Designing a minibinder against a Kp4 domain protein

A phenylalanine on a short helix presents its aromatic ring among the mostly smaller side chains of this binding site. It belongs to the target, a killer toxin Kp4 domain-containing protein from the Sordariomyceta fungi.

Target sequence: MHSNTAITILIALAGIGSVSAKGINCEGAAGCSFAGTGIAKKLQGYINSASDSTWFNNGQQIACANGICAFFQGTGGGWGSDAKRLAADIVGHGCGVCGSAPFYYPNPNDISTYGEMTFNAVGKDCGVCLCSDPNCSDP

Starting minibinder, 93 residues: NLVEKEIMELEINQNGKKEHVKQEFHPYKHPYGGKEEEFEIDADDEFEEKFEKFKKRYREKRENLQKDEEILEFEFKKGNLEVKIKVILIKKQ

Modelled complex:
């Protein structure tokens, strides 16, 4: 078989959660299956380019790639340093595209109280970029 | 978030090798661990163009979900490749 491209569909299968951690998951919307490989690491790369002192409101898109965005959810917002820390946690867990980390991972693992950072599919993204980057515009 | 859950059915037949997956997606479930299953498709430009349009339709529908249930379908058949995708989006009550 010879082809110009290889297209990958990734499906996050539900894991058997032990009592070891209310922690990081790699689950997201069905759109996560269509984004391609390496999206989580790409988002991490963009997030690492943000200033530690940039403030992101809860729900604000921080970085996006191929319809997948990073944003805080269920929080009061967070700093760029929080985003960098949590992105590293999601990628370090082994998530390829989508996933979520409790805001204060690894302790406390309490999403209902403190929220999370998530990489997940959205309907409209800011592009393929750090969303605060002035060169990141949707022409 | 307008979506309560999604149901995706994927069927890939590539060079006589068949794969079939049906998966439910629930936005705020927190399974620990989990695995990712990867399906690689040897695609040409025609597949890529049509798949990008399907992904755009999915994103638009997810952004502006009007009905309680919406169904999105993708089908591609060329040579030794057949791909079928069905996604059902179920709106929050």
């Amino acid at each position: 078989m010879h082809s110009n491209t290889a297209i990958t569909i990734l499906i996050a299968l539900a894991g058997i959660g032990s009592v070891s951690a209310k922690g990081i998951n790699c689950e997201g919307a069905a759109g996560c299956s269509f984004a391609g490989t390496g999206i989580a690491k790409k988002l991490q790369g963009y997030i690492n380019s943000a200033s530690d002192s940039t403030w992101f409101n809860n729900g604000q898109q921080i970085a996006c790639a191929n319809g997948i965005c990073a944003f805080f959810q269920g929080t009061g917002g967070g700093w760029g340093s929080d985003a960098k820390r949590l992105a590293a946690d999601i990628v370090g867990h082994g998530c390829g595209v989508c996933g979520s980390a409790p805001f204060y991972y690894p302790n406390p693992n309490d999403i209902s109280t403190y929220g999370e950072m998530t990489f997940n599919a959205v309907g409209k993204d800011c592009g393929v970029c750090l969303c605060s980057d002035p060169n990141c515009s949707d022409p | 978030n307008l979506v309560e859950k999604e149901i995706m059915e994927l069927e890939i037949n590539q060079n006589g090798k068949k794969e079939h997956v049906k998966q439910e997606f629930h936005p705020y479930k927190h399974p620990y661990g989990g695995k990712e299953e990867e399906f690689e498709i040897d695609a040409d430009d025609e597949f890529e163009e049509k798949f990008e349009k399907f992904k755009k339709r999915y994103r638009e529908k997810r952004e502006n979900l009007q009905k309680d249930e919406e169904i999105l379908e993708f089908e591609f058949k060329k040579g030794n490749l057949e791909v079928k995708i069905k996604v059902i989006l179920i709106k929050k009550q």

All structures and outcomes here were predicted by a model, and real binding may differ.

At the start, that phenylalanine, target F34, lay among binder residues M8, F51, F54, K55, I85 and V87. The binder's third strand paired with the target strand running from T5 to L13 through backbone hydrogen bonds. Each round made one change to the baseline, meaning the best design so far.

Round 1 made F25H in the binder's second strand, and predicted binding was reduced. The phenylalanine had rested against target A29 and A30. Histidine is more polar, but the model could not place this variant reliably, so its contacts offered no explanation. The baseline stayed as it was.

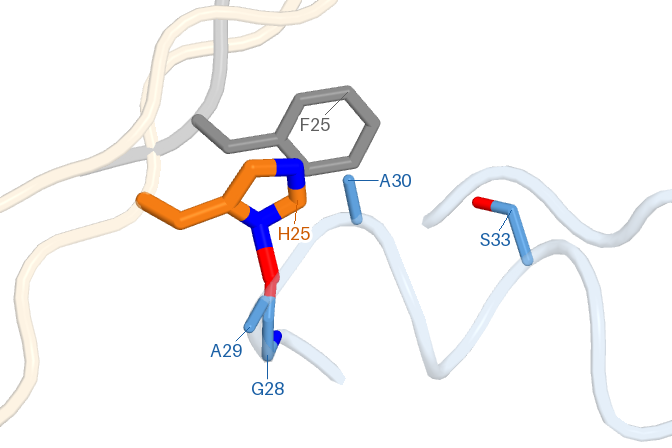
F25H, with the old side chain gray, the new one orange, and target G28, A29, A30 and S33 blue. The close-ups each come from a single predicted structure, whose polar contacts are dashed; the text counts only contacts that most of the models share.

Round 2 tried R59Q in the binder's first helix, which left predicted binding about unchanged. Glutamine lay against target G123 just as arginine had, suggesting that this contact needed no charge. Binder H30 lost a hydrogen bond to target N25, and the change was not kept.

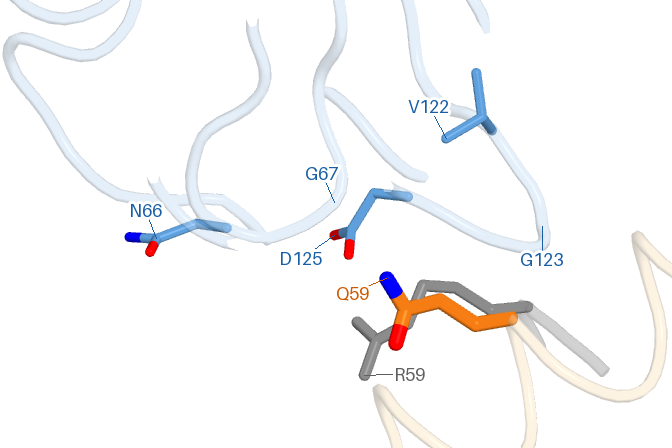
R59Q beside target N66, V122, G123 and D125.

In round 3, D42S in the third strand was predicted to be harmless. The aspartate had only grazed target T5, whereas serine formed a hydrogen bond with target N4. The new bond brought no clear advantage, and D42 remained.

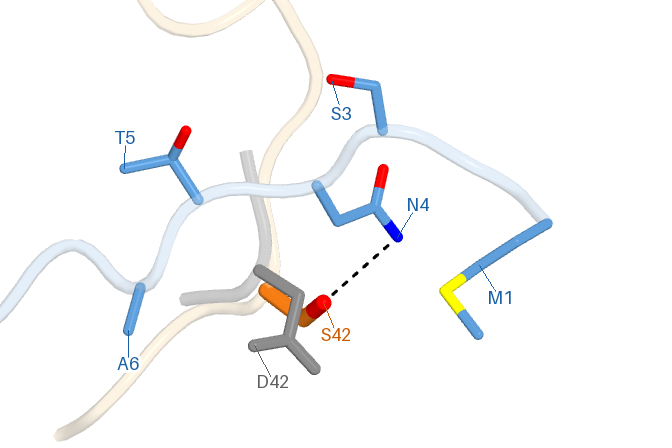
D42S with target S3, N4, T5 and A6.

Round 4 tested D42N at the same position, and the calculation was indifferent. Asparagine merely brushed target T5 and A6, and was not adopted. With two neutral replacements tolerated, the charge here appeared to matter little.

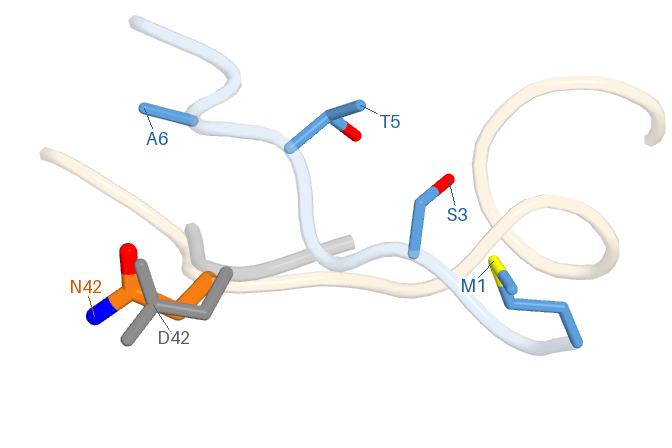
D42N with target S3, T5 and A6.

Round 5 introduced Y58V in the first helix, a change expected to reduce affinity greatly. The tyrosine had covered target A30 and G31 and formed a hydrogen bond to the G31 backbone. Valine has neither that reach nor a hydroxyl, which may explain why no dependable complex emerged. Y58 stayed.

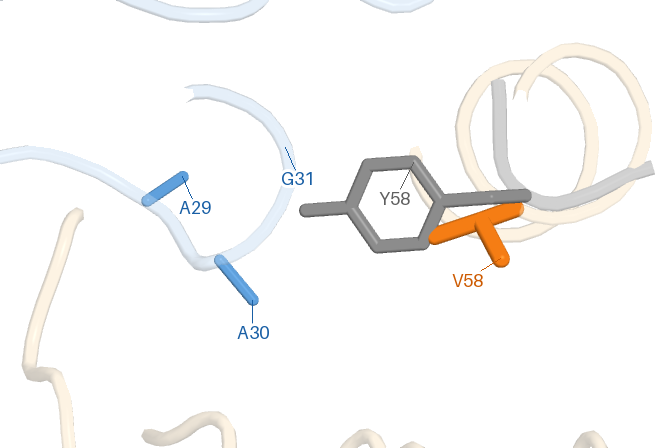
Y58V laid onto the earlier design's pose, with target A29, A30 and G31.

Round 6 made N15A in a binder loop, with essentially no effect on predicted binding. Neither side chain touched the target consistently. A few contacts appeared elsewhere, but the baseline was retained.

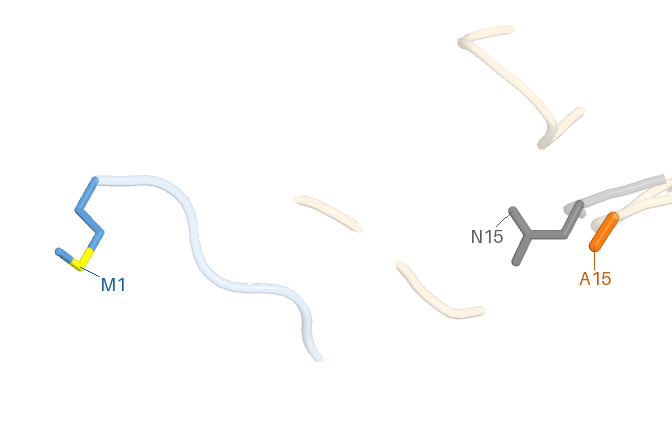
N15A shown with target M1.

In round 7, R62M in the first helix was predicted to be helpful. Arginine had scarcely reached target A29 and A121, while methionine settled against A121 and V122. A flexible, nonpolar side chain probably suited these hydrophobic residues better than a charged one. Elsewhere, binder E63 gained a hydrogen bond to the backbone of target K124, and binder Y28, H30 and Y32 lost some contacts. M62 entered the baseline.

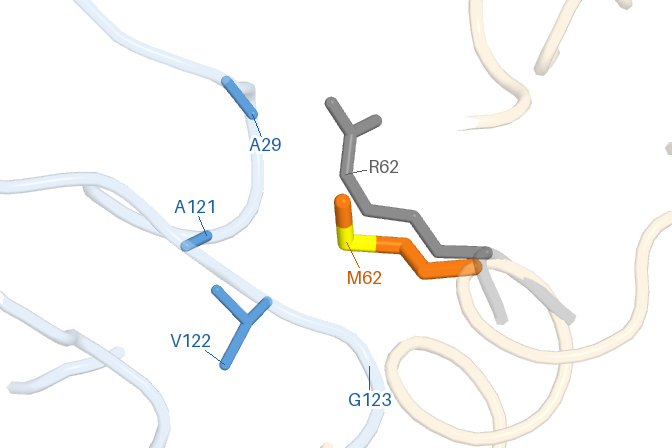
R62M among target A29, A121, V122 and G123.

Round 8 tried Q23K in the second strand, and the calculation favored it. Glutamine had touched target I11. Lysine kept that contact, added packing and a hydrogen bond to the backbone at target A12, and formed a salt bridge with target E27. Its length and positive charge plausibly suited a spot within reach of that acid. K23 was carried forward with M62.

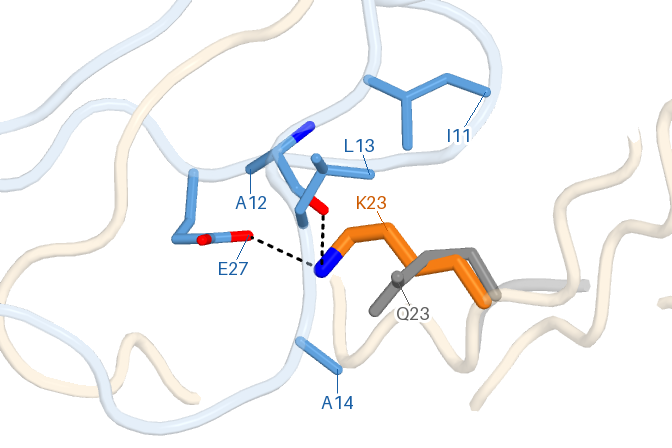
Q23K with target I11, A12, L13 and E27.

Round 9 placed A43S at the end of the paired stretch of strand, and predicted binding held level. The backbone hydrogen bond to target T5 survived, while serine traded alanine's packing against target I7 for another bond to the T5 backbone. The two effects may have cancelled, and A43 remained.

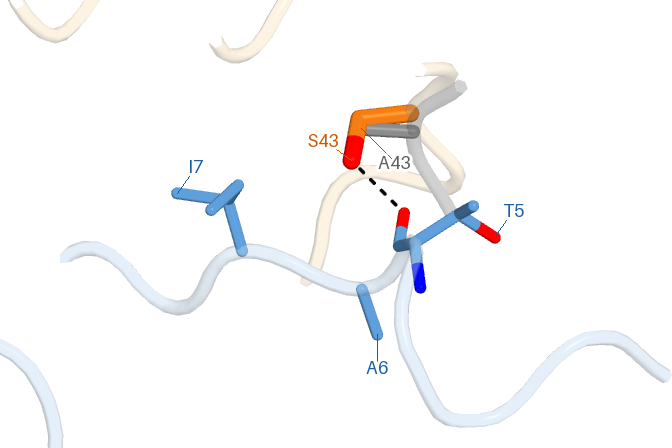
A43S alongside target T5, A6 and I7.

In round 10, E40L in the third strand was expected to leave affinity much the same. Glutamate had leaned on target A6, and leucine leaned on T8 instead. Moving a contact along the target strand seemed to add nothing, so the change was set aside.

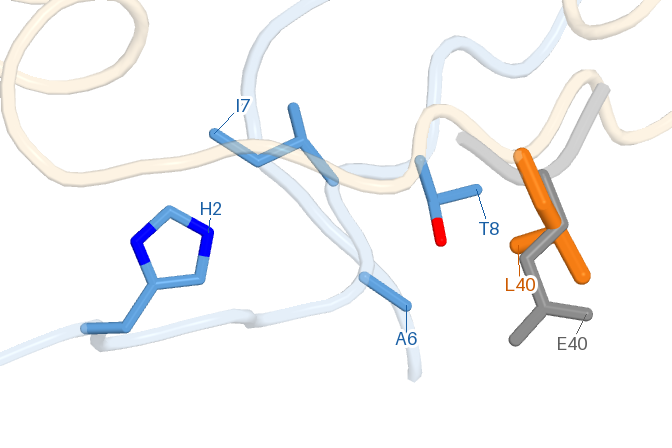
E40L alongside target A6, I7 and T8.

Round 11 made F25H again, now on the baseline carrying K23 and M62, and predicted binding was improved. Where phenylalanine had simply rested on target A29 and A30, histidine formed hydrogen bonds with target E27 and N120 and lay along E27, G28 and A29. Binder K23 gave up its salt bridge and its bond to A12 for a hydrogen bond to the target G28 backbone, and the backbone of binder P27 bonded to target Q73. H25 joined the baseline.

The same change had been disfavored in round 1, so its value depended on the rest of the binder. Nearby K23 may have helped histidine find its polar partners, but no variant separated that influence from the influence of M62.

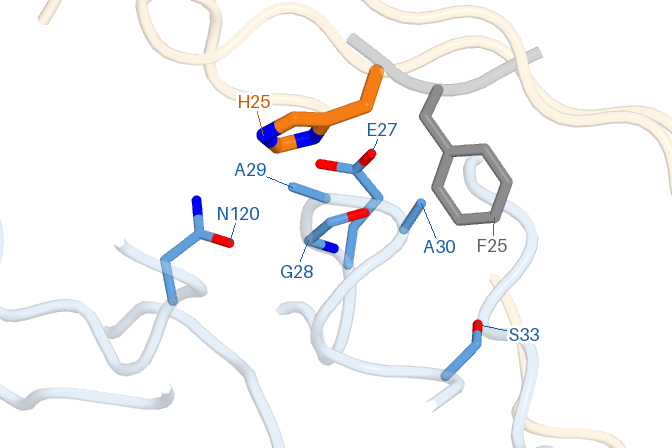
F25H with target E27, G28, A29, A30 and N120.

Round 12 tested H30Y in the loop after the second strand, and the model rated the design about as likely to bind. Tyrosine kept histidine's packing against target I111 and E116 but lost the hydrogen bond to E116. It also reached target K22 and P102 and bonded to the backbone at G23 and S100. A broader footprint did not by itself make a better design, and H30 stayed.

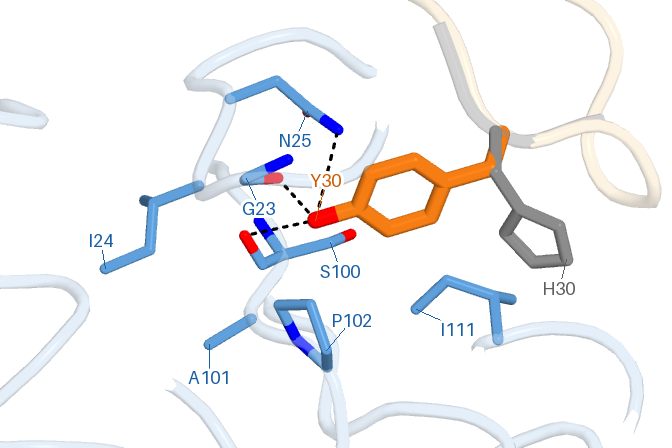
H30Y among target G23, S100, P102 and I111.

In round 13, E37R in the third strand was predicted to be harmless. Both residues held target I11 through a bond between backbones, which probably explains why reversing the side chain's charge mattered so little. The baseline kept E37.

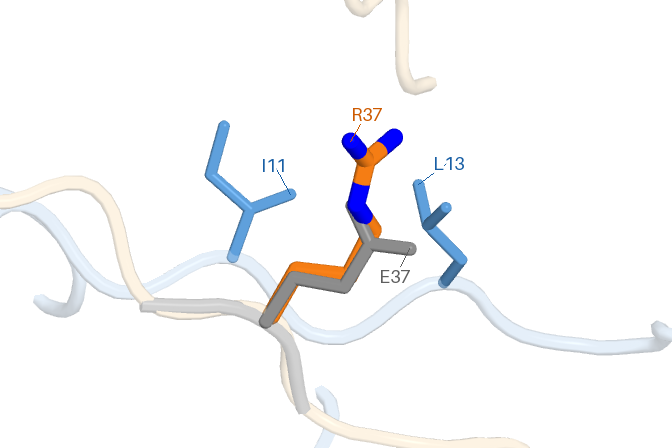
E37R beside target I11 and L13.

Round 14 introduced H25V, which the calculation strongly disfavored. Valine touched only target A29, losing histidine's hydrogen bonds to E27 and N120, and binder P27 lost its bond to target Q73. With K23 and M62 present, histidine had now outperformed both a large and a small nonpolar residue, suggesting that its polar ring was what counted in this setting. H25 was retained.

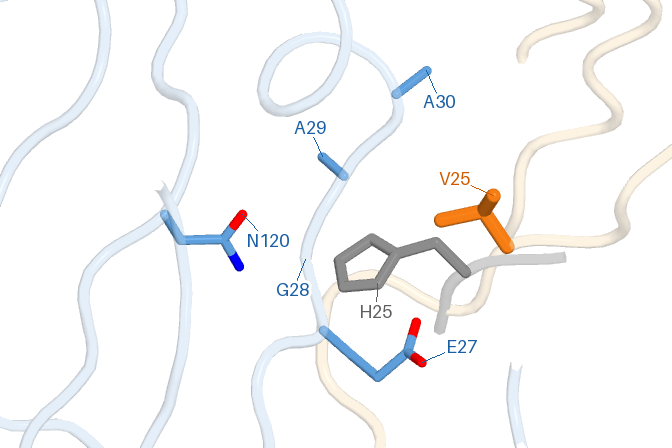
H25V with target E27, G28, A29 and N120.

Round 15 made F51A in the first helix, leaving the design far less likely to bind, by the model. The binder's ring had packed against target F34, and without it the placement of the binder became uncertain. Alanine probably left a gap in the hydrophobic cluster around F34, and may also have loosened the binder's own core. F51 stayed.

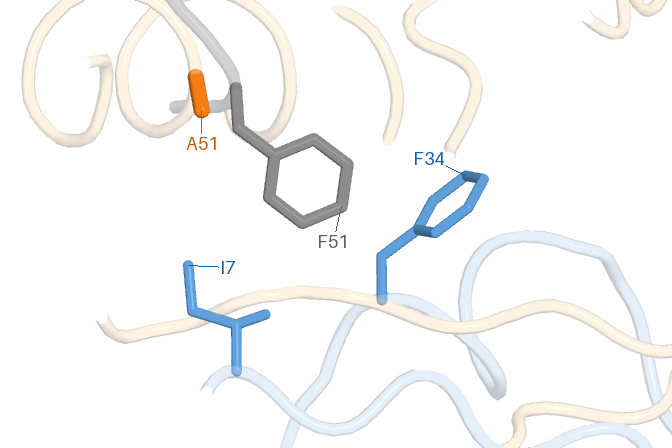
F51A laid onto the earlier design's pose, with target I7 and F34.

In round 16, Y58E was predicted to be very harmful. In this baseline the tyrosine lay against target A30, G31 and F34 and bonded to the backbone of the first two. The glutamate variant gave no trustworthy arrangement and was dropped. A carboxylate was presumably a poor substitute for a ring on this uncharged patch.

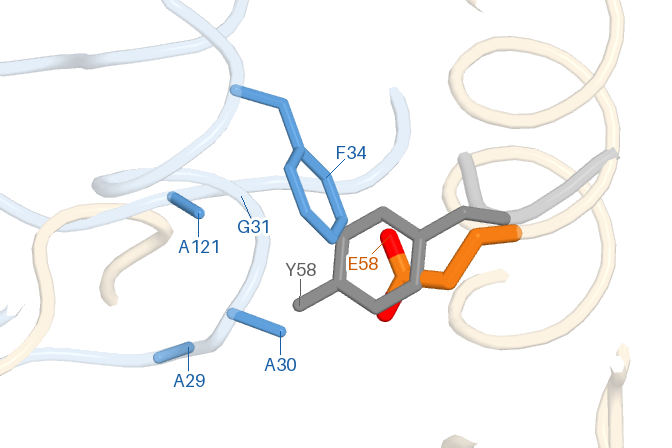
Y58E laid onto the earlier design's pose, with target A30, G31 and F34.

Round 17 tried Y58I, and predicted binding was sharply reduced. The model again failed to settle on a complex, so the tyrosine remained. Isoleucine is hydrophobic, yet it fared badly, as valine and glutamate had. The position seemed to need tyrosine's flat ring against target A30, G31 and F34, its hydroxyl, or both, a distinction these variants could not make.

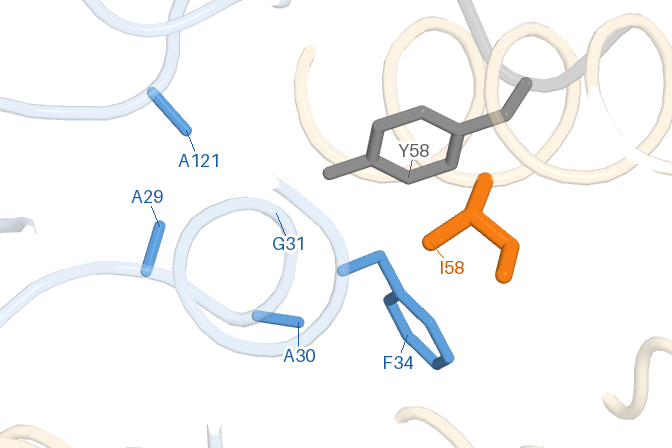
Y58I with target A29, A30, G31 and F34.

The best design was the one reached in round 11, carrying Q23K, F25H and R62M. By the model, it was far more likely to bind than the starting design.

Final sequence: NLVEKEIMELEINQNGKKEHVKKEHHPYKHPYGGKEEEFEIDADDEFEEKFEKFKKRYREKMENLQKDEEILEFEFKKGNLEVKIKVILIKKQ

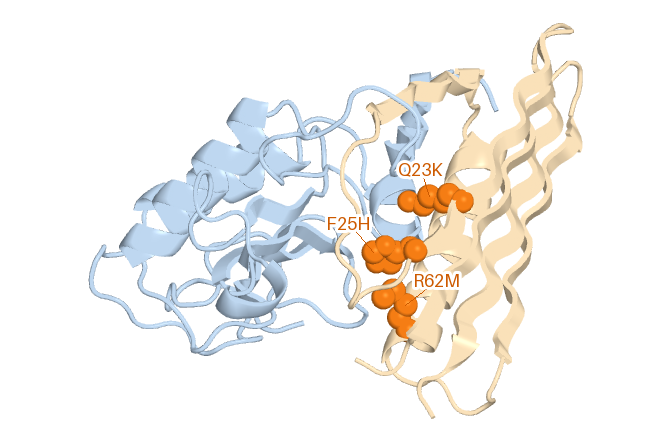
The final complex, with the target pale blue, the binder pale orange, and the side chains from Q23K, F25H and R62M as orange spheres.

Against this target, the predictions favored a binder that paired a strand with target T5 to L13 and surrounded target F34 with hydrophobic side chains. The pairing ran through the backbones of binder positions 35, 37, 39, 41 and 43, and the side chain changes tried at 37, 40, 42 and 43 made little difference. The binder's helix was more demanding where it met the target helix: the model preferred the aromatic bulk of F51 against F34, and a tyrosine at 58 that could both pack and form hydrogen bonds at A30 and G31.

The predicted gains came from a nonpolar methionine at binder position 62, facing target A121 and V122, a long, positively charged lysine at 23, near target E27 and G28, and, once those were present, a histidine at 25 bonding to target E27 and N120. The calculations argued against shrinking F51 to alanine, replacing Y58 with a branched aliphatic or acidic residue, putting valine at 25, or introducing H25 on its own.